Side-chain requirements of a nanobody against an antibiotic biosynthesis monooxygenase

The target is an antibiotic biosynthesis monooxygenase from the FCB group, with the sequence: MTENIFWLFEAVIKPGEYDNFKTVMEEMIASTEQEPGTSNYEFFLNADRTVCHIYERYADSDAALTHVGNFGANFAERFMASVEPKKFVVYGPASDPLKEVLDGFGVEYMTPLDGFAK

The starting nanobody, numbered sequentially along its chain, is: QVQLQESGGGLEQAGDSLRLSCAASGLTYDFYILGWFRQAPGKEREFVAYINSKGNRTYYTNSVKGRFTISRDNAKNTVYLQMNSLKPEDTAVYYCARVVFALKPVDESEYDYWGQGTQVTVSS

Predicted complex (target, then binder):
């Protein structure tokens, strides 16, 4: 198993907030693309454009902490104003420092069992 | 505009208990970290405790561990600091503070909104 940390974040976009959500999303993507330890940062919408899934993959817990620090410093206020968080599932061997930071989102942690990642 | 209002301060004797409240207003969401800080006369403001947005993680400065308990009621946008076994060294103005998210909530520079403070005085 790898040291990678990855997660699925599900949020409902608040009525009337789609344009604000899109603006902060685009800024978050641009910022996150500069993070050397982030391998995936992808936003998906359901058919009626009201529910967003965000898939994120990090080299390890320190890379995830770097990303979450950037999120907190630059985007958290606007992002949380535009969405209602619904579900946050974190996969991988998350460190205690990472869990301390993420637990405020109501995370379900899934630790490795078996499989491979190429 | 986010506003924070502390209440519950007062004059107590050593060994007594006191509960502080911090009511937050002007919020459109309930995702944020709240911290309590205190400033004694002639000293710098110091961290006391914080609670994360879900309320499932708390942290205390060493001098208050086991005596103080931080809790929150998100339906009321209110955070509490229960202070038991009070000591004269707990005498200070107590401030609540808020940030949506921070890596180091013990660091006062992380917080963007502050209350006016409430005086707690503990006599021996």
């Amino acid at each position: 198993m790898t040291e990678n940390i990855f997660w699925l974040f599900e949020a409902v976009i608040k009525p009337g907030e789609y344009d604000n959500f899109k603006t902060v999303m685009e800024e978050m993507i641009a910022s996150t693309e500069q993070e050397p330890g982030t391998s995936n940062y992808e936003f998906f919408l359901n058919a009626d454009r009201t529910v967003c899934h965000i898939y994120e993959r990090y080299a390890d817990s320190d890379a995830a902490l770097t990303h979450v620090g950037n999120f907190g410093a630059n985007f958290a206020e606007r992002f949380m104003a535009s969405v209602e968080p619904k579900k946050f599932v974190v996969y991988g061997p998350a460190s205690d420092p990472l869990k301390e930071v993420l637990d405020g989102f109501g995370v379900e942690y899934m630790t490795p069992l078996d499989g491979f990642a190429k | 505009q986010v506003q924070l209002q502390e209440s519950g301060g007062g004059l107590e004797q050593a060994g007594d208990s006191l509960r502080l409240s911090c009511a937050a207003s002007g919020l459109t969401y309930d995702f944020y970290i709240l911290g309590w800080f205190r400033q004694a006369p002639g000293k710098e403001r110091e961290f006391v405790a914080y609670i994360n947005s879900k309320g499932n993680r708390t942290y205390y400065t060493n001098s208050v561990k086991g005596r103080f308990t931080i809790s929150r009621d998100n339906a009321k946008n209110t955070v509490y600091l229960q202070m038991n076994s009070l000591k004269p060294e707990d005498t200070a103005v107590y401030y609540c503070a808020r940030v949506v998210f921070a890596l180091k909530p013990v660091d006062e520079s992380e917080y963007d909104y502050w209350g006016q403070g409430t005086q707690v005085t503990v006599s021996s």

All structures and effects described here come from computational prediction rather than measurement, and real binding may differ.

The first candidate carries N52Y+S53Y in CDR2, where N52 rests against target G104 and S53 hydrogen-bonds to that glycine's backbone. Should the pair be adopted, the target is expected to be held more weakly. Y52 still touches G104, but Y53 finds no stable partner, and binder K54 and N56 lose contacts. Two large rings may be too much for a loop lying so close to the target's backbone.

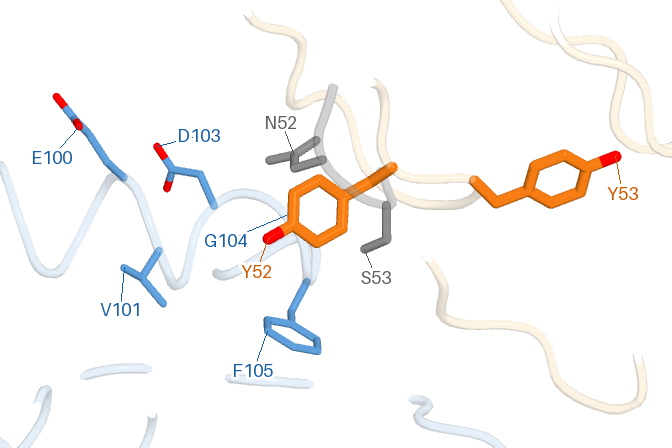
N52Y+S53Y near target D103, G104 and F105, with old side chains gray, new ones orange and target residues blue. The close-ups each come from a single predicted structure, whose polar contacts are dashed; some don't hold up in repeat predictions, and the text doesn't count them.

V100Y+L103M alters CDR3, where V100 lies on the target's helical A76 and E77, and L103 on target G69 and V101. In simulations, this variant binds far less favorably than the current lead, still the starting design. It has no reliable pose. Either mutation could disturb a close fit against the helices.

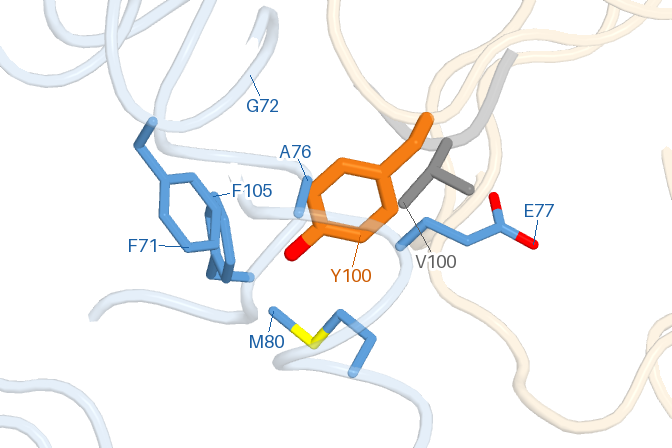
V100Y, overlaid on the lead's pose, beside target A76, E77 and M80.

F31N replaces a CDR1 ring that touches target M80, G104 and F105. The computed verdict is strongly detrimental, and the nanobody cannot be placed with confidence. A small polar amide is probably a poor cover for this largely hydrophobic patch.

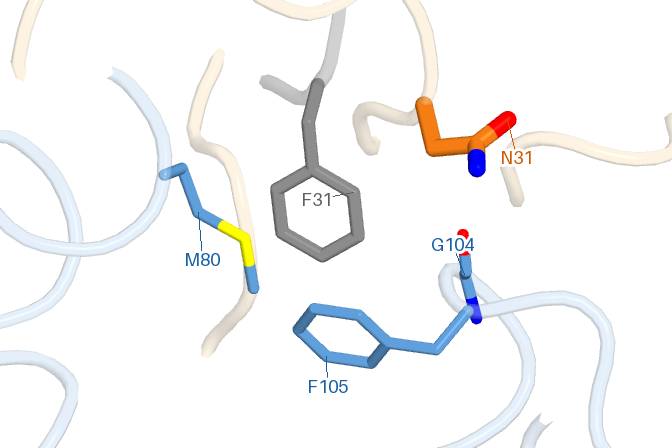
F31N beside target M80, G104 and F105.

N52Y alone revisits the asparagine on target G104. With this mutation, the target is predicted to be held about as tightly, and the lead stays unchanged. Y52 keeps that contact and binder Y113 gains a hydrogen bond to target E77, while S53 and K54 lose their hold. The earlier pair's penalty therefore probably involves S53Y, though the serine's hydrogen bond cannot be the whole explanation, since it disappears here too.

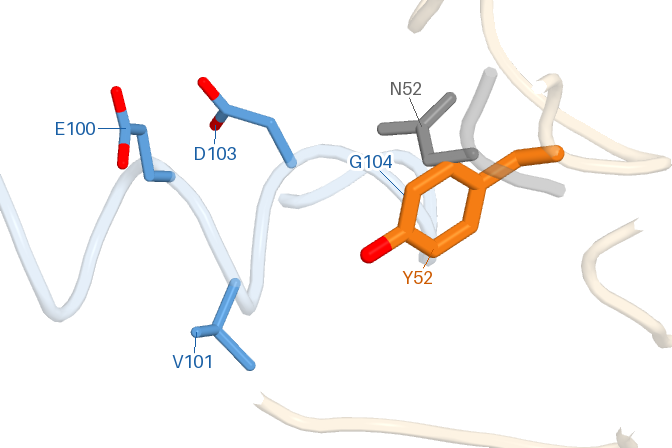
N52Y near target D103 and G104.

N56K changes a CDR2 residue that lies against target D103 and hydrogen-bonds to its backbone. The modelled variant binds less favorably than the current lead. Despite the nearby acid, the lysine makes no lasting contact, and binder K54 slips off target G104. A short amide seems to suit this backbone better than a long, flexible cation.

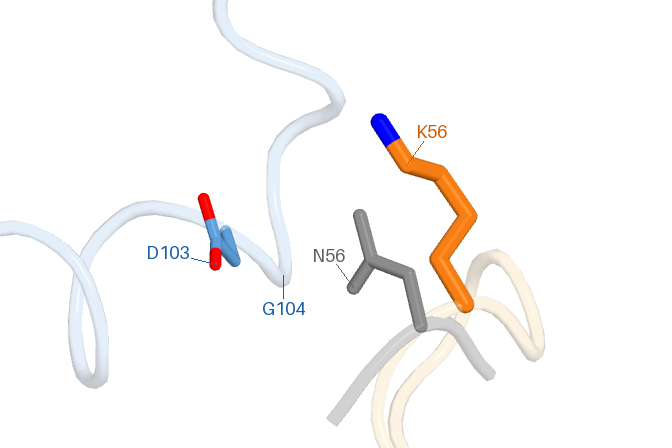
N56K near target D103 and G104.

S53D+L103F alters both the serine bonded to target G104 and the leucine on target G69 and V101. The prediction is that the pair is highly detrimental, leaving no dependable pose. Aspartate would bring negative charge near target D103, and phenylalanine may crowd the helix, but their effects cannot be separated.

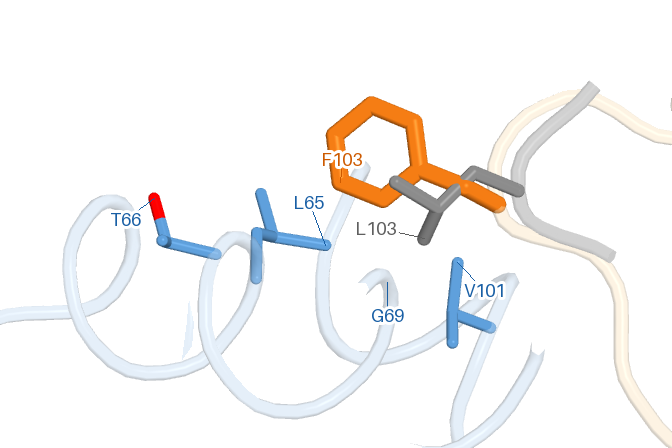
L103F among target L65, T66, G69 and V101.

Y29E+L103Y changes the same leucine along with CDR1's Y29, which hydrogen-bonds to target E77 and touches target A81. Should both be adopted, a much weaker hold is expected. No convincing complex emerges. Repulsion between the new glutamate and E77 is plausible, as is a poor fit for the bulky tyrosine.

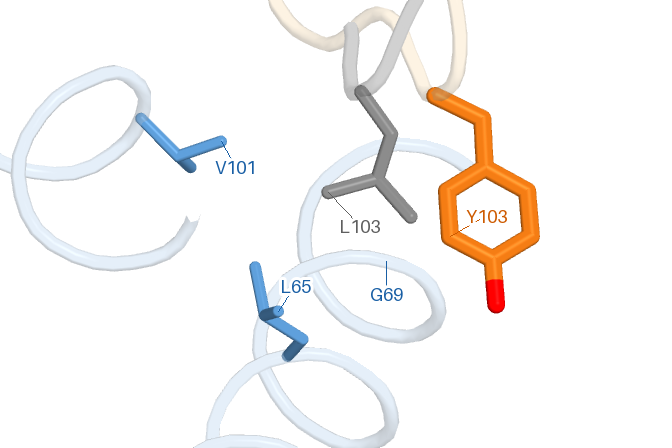
L103Y, overlaid on the lead's pose, near target L65, G69 and V101.

L103V shortens the leucine on target G69 and V101 without any accompanying mutation. In simulations, the variant binds far less favorably than the current lead. Its placement is uncertain, which suggests that hydrophobicity alone is insufficient and that leucine's reach or shape matters.

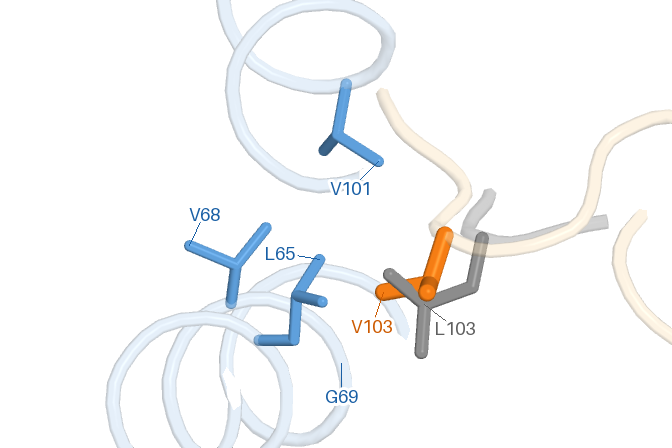
L103V beside target L65, V68, G69 and V101.

R57P+L103V combines that shortening with replacement of the CDR2 arginine that lies along target E100 and forms a salt bridge with target D103. The computed verdict is detrimental, though less so than for L103V alone. Binder V103 touches target V68 and G69 but no longer target V101. P57 touches D103 without a salt bridge, and binder N56 loses its hydrogen bond. These losses fit a decline but do not explain why adding proline softens it.

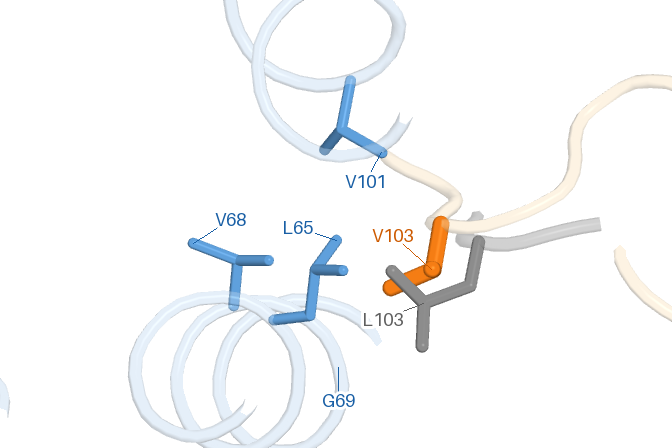
L103V, from the R57P+L103V candidate, near target V68, G69 and V101.

R98N removes the CDR3 arginine that forms a salt bridge with target E77. With this mutation, the target is predicted to be held more tightly, and the candidate becomes the current lead. N98 itself makes no persistent contact. Instead, binder Y113 hydrogen-bonds to E77, Y50 hydrogen-bonds to target E100, and L103 also reaches target V68, while Y29 leaves target A81. Removing the long arginine may let its neighbors settle into contacts worth more than the salt bridge.

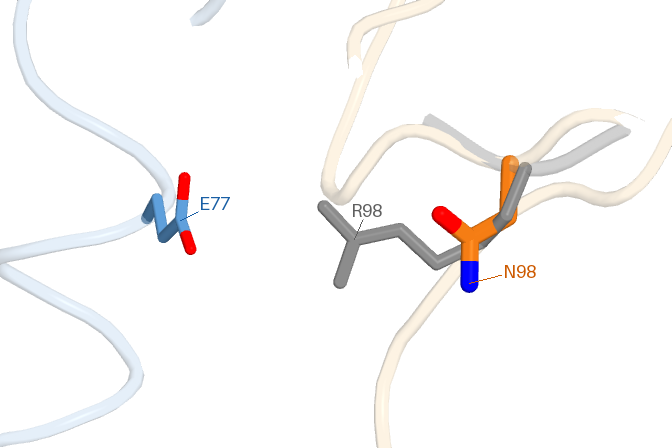
R98N beside target E77.

Y29H, made on the R98N background, replaces a tyrosine that both lies against and hydrogen-bonds to target E77. The modelled variant binds less favorably than the current lead. H29 keeps the bond and touches target M80, and binder Y32 also engages E77. However, Y113 loses its bond to E77, and binder V100 and L103 part from target M80 and V68, respectively. The smaller ring seems to preserve local bonding at the expense of CDR3's fit.

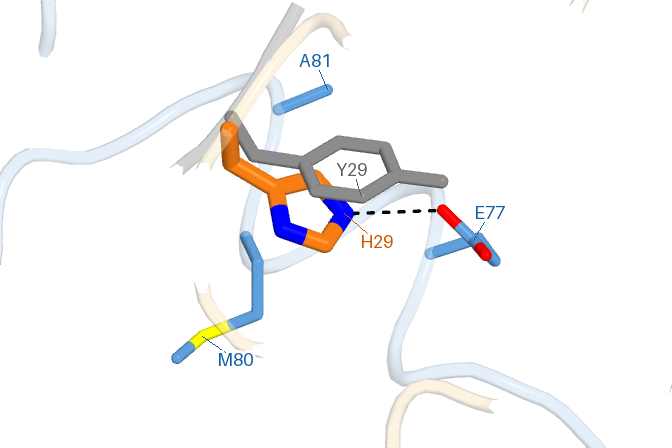
Y29H near target E77, M80 and A81.

V100I+Y113F enlarges the valine on target A76, E77 and M80, and removes the hydroxyl from the tyrosine bonded to E77. The predicted effect is severely detrimental, with no trustworthy pose. Phenylalanine cannot supply that side-chain hydrogen bond, and isoleucine may overfill a tight site, so either could be responsible.

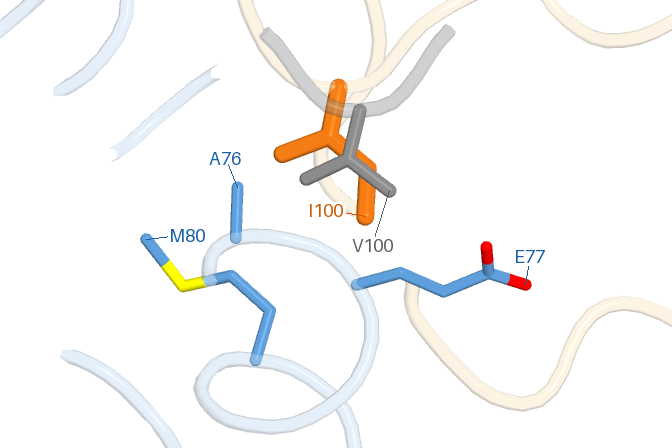
V100I beside target A76, E77 and M80.

Y29D+K54G changes the CDR1 tyrosine bonded to target E77 and the CDR2 lysine resting on target G104 and G106. Should the pair be adopted, the target is expected to be held far more weakly. The binding orientation is unresolved. As with Y29E, an acid near E77 is suspect, although glycine also removes the lysine's packing and may loosen the loop.

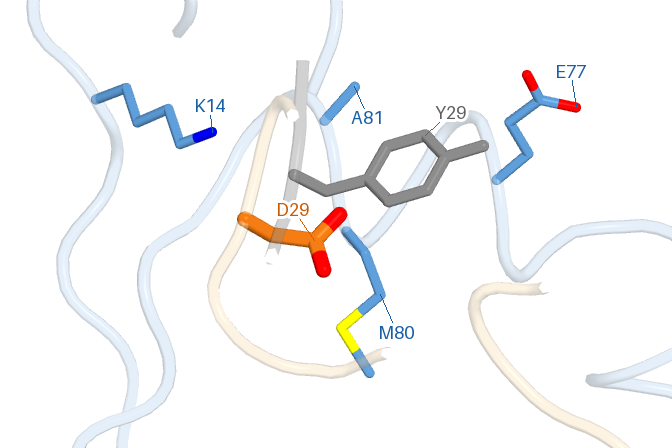
Y29D near target K14, E77, M80 and A81.

Y113W enlarges the CDR3 ring that touches and hydrogen-bonds to target E77. In simulations, this variant binds much less favorably than the current lead. Tryptophan retains both interactions, and only the bond from binder Y50 to target E100 disappears. The contacts do not account for so large a decline.

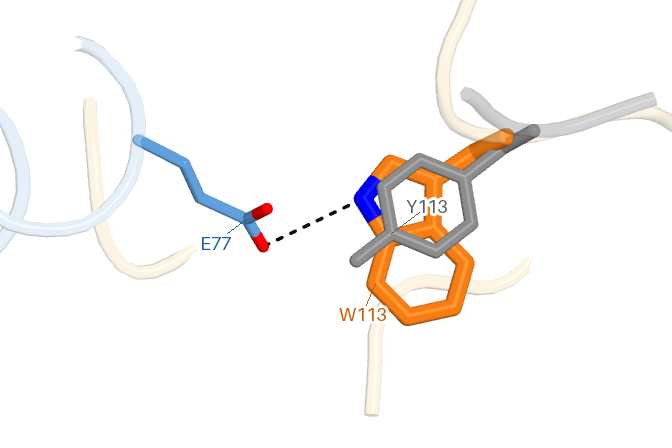
Y113W beside target E77.

F31L+F101V shrinks two binder rings: F31, on target M80, G104 and F105, and F101, on target V68, G72, V101 and F105. The computed verdict is beneficial, and the pair joins R98N in the current lead. Both new residues touch target F105, binder V101 reaches target F71, and binder T28 gains target A81, although binder V100 leaves target E77 and M80. Smaller hydrophobic groups may seat more comfortably around F105, where polar N31 fared badly. Neither mutation is tested alone, so the credit is shared.

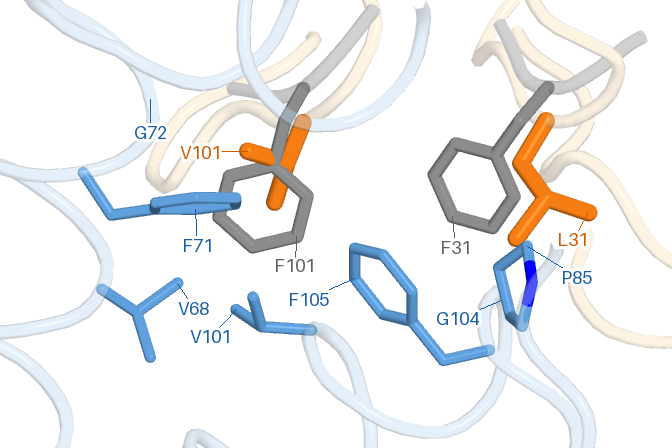
F31L+F101V near target V68, F71, G72 and F105.

The best design overall carries F31L+R98N+F101V. It has a confidently modelled interface and is predicted to bind far better than the starting nanobody.

Its sequence is: QVQLQESGGGLEQAGDSLRLSCAASGLTYDLYILGWFRQAPGKEREFVAYINSKGNRTYYTNSVKGRFTISRDNAKNTVYLQMNSLKPEDTAVYYCANVVVALKPVDESEYDYWGQGTQVTVSS

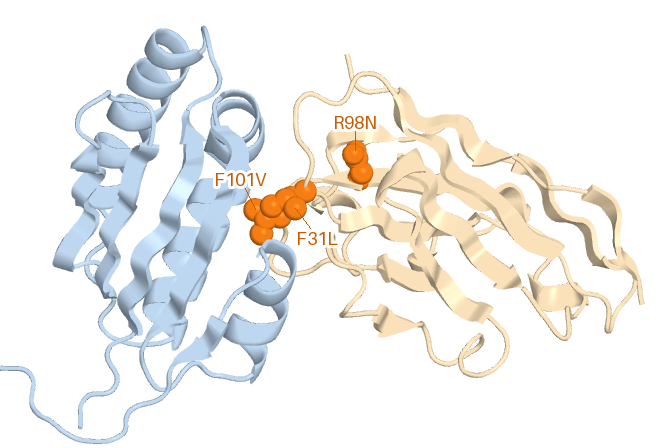
The final complex, with the target pale blue, the binder pale orange and the mutated side chains as orange spheres.

Against this target, the predictions favor modestly sized hydrophobic side chains on the helical surface. Binder L31 and V101 work as a pair around target F105, binder V100 sits on target A76, and binder L103 spans target L65, V68, G69 and V101. Every candidate that replaces this last leucine fares worse.

Around target E77, the predictions favor tyrosines at binder positions 29 and 113, with a short, neutral asparagine rather than arginine at 98. In CDR2, they support keeping Y50 for its hydrogen bond to target E100, R57 for its salt bridge to target D103, and N56 in preference to lysine. S53 and K54 remain against target G104, while position 52 tolerates tyrosine without gain.

The predictions argue against asparagine at binder position 31, valine at 103, histidine at 29 and tryptophan at 113. Acids at 29 or 53 and larger side chains at 53, 100 or 103 also appear unfavorable, though that evidence comes only from paired mutations.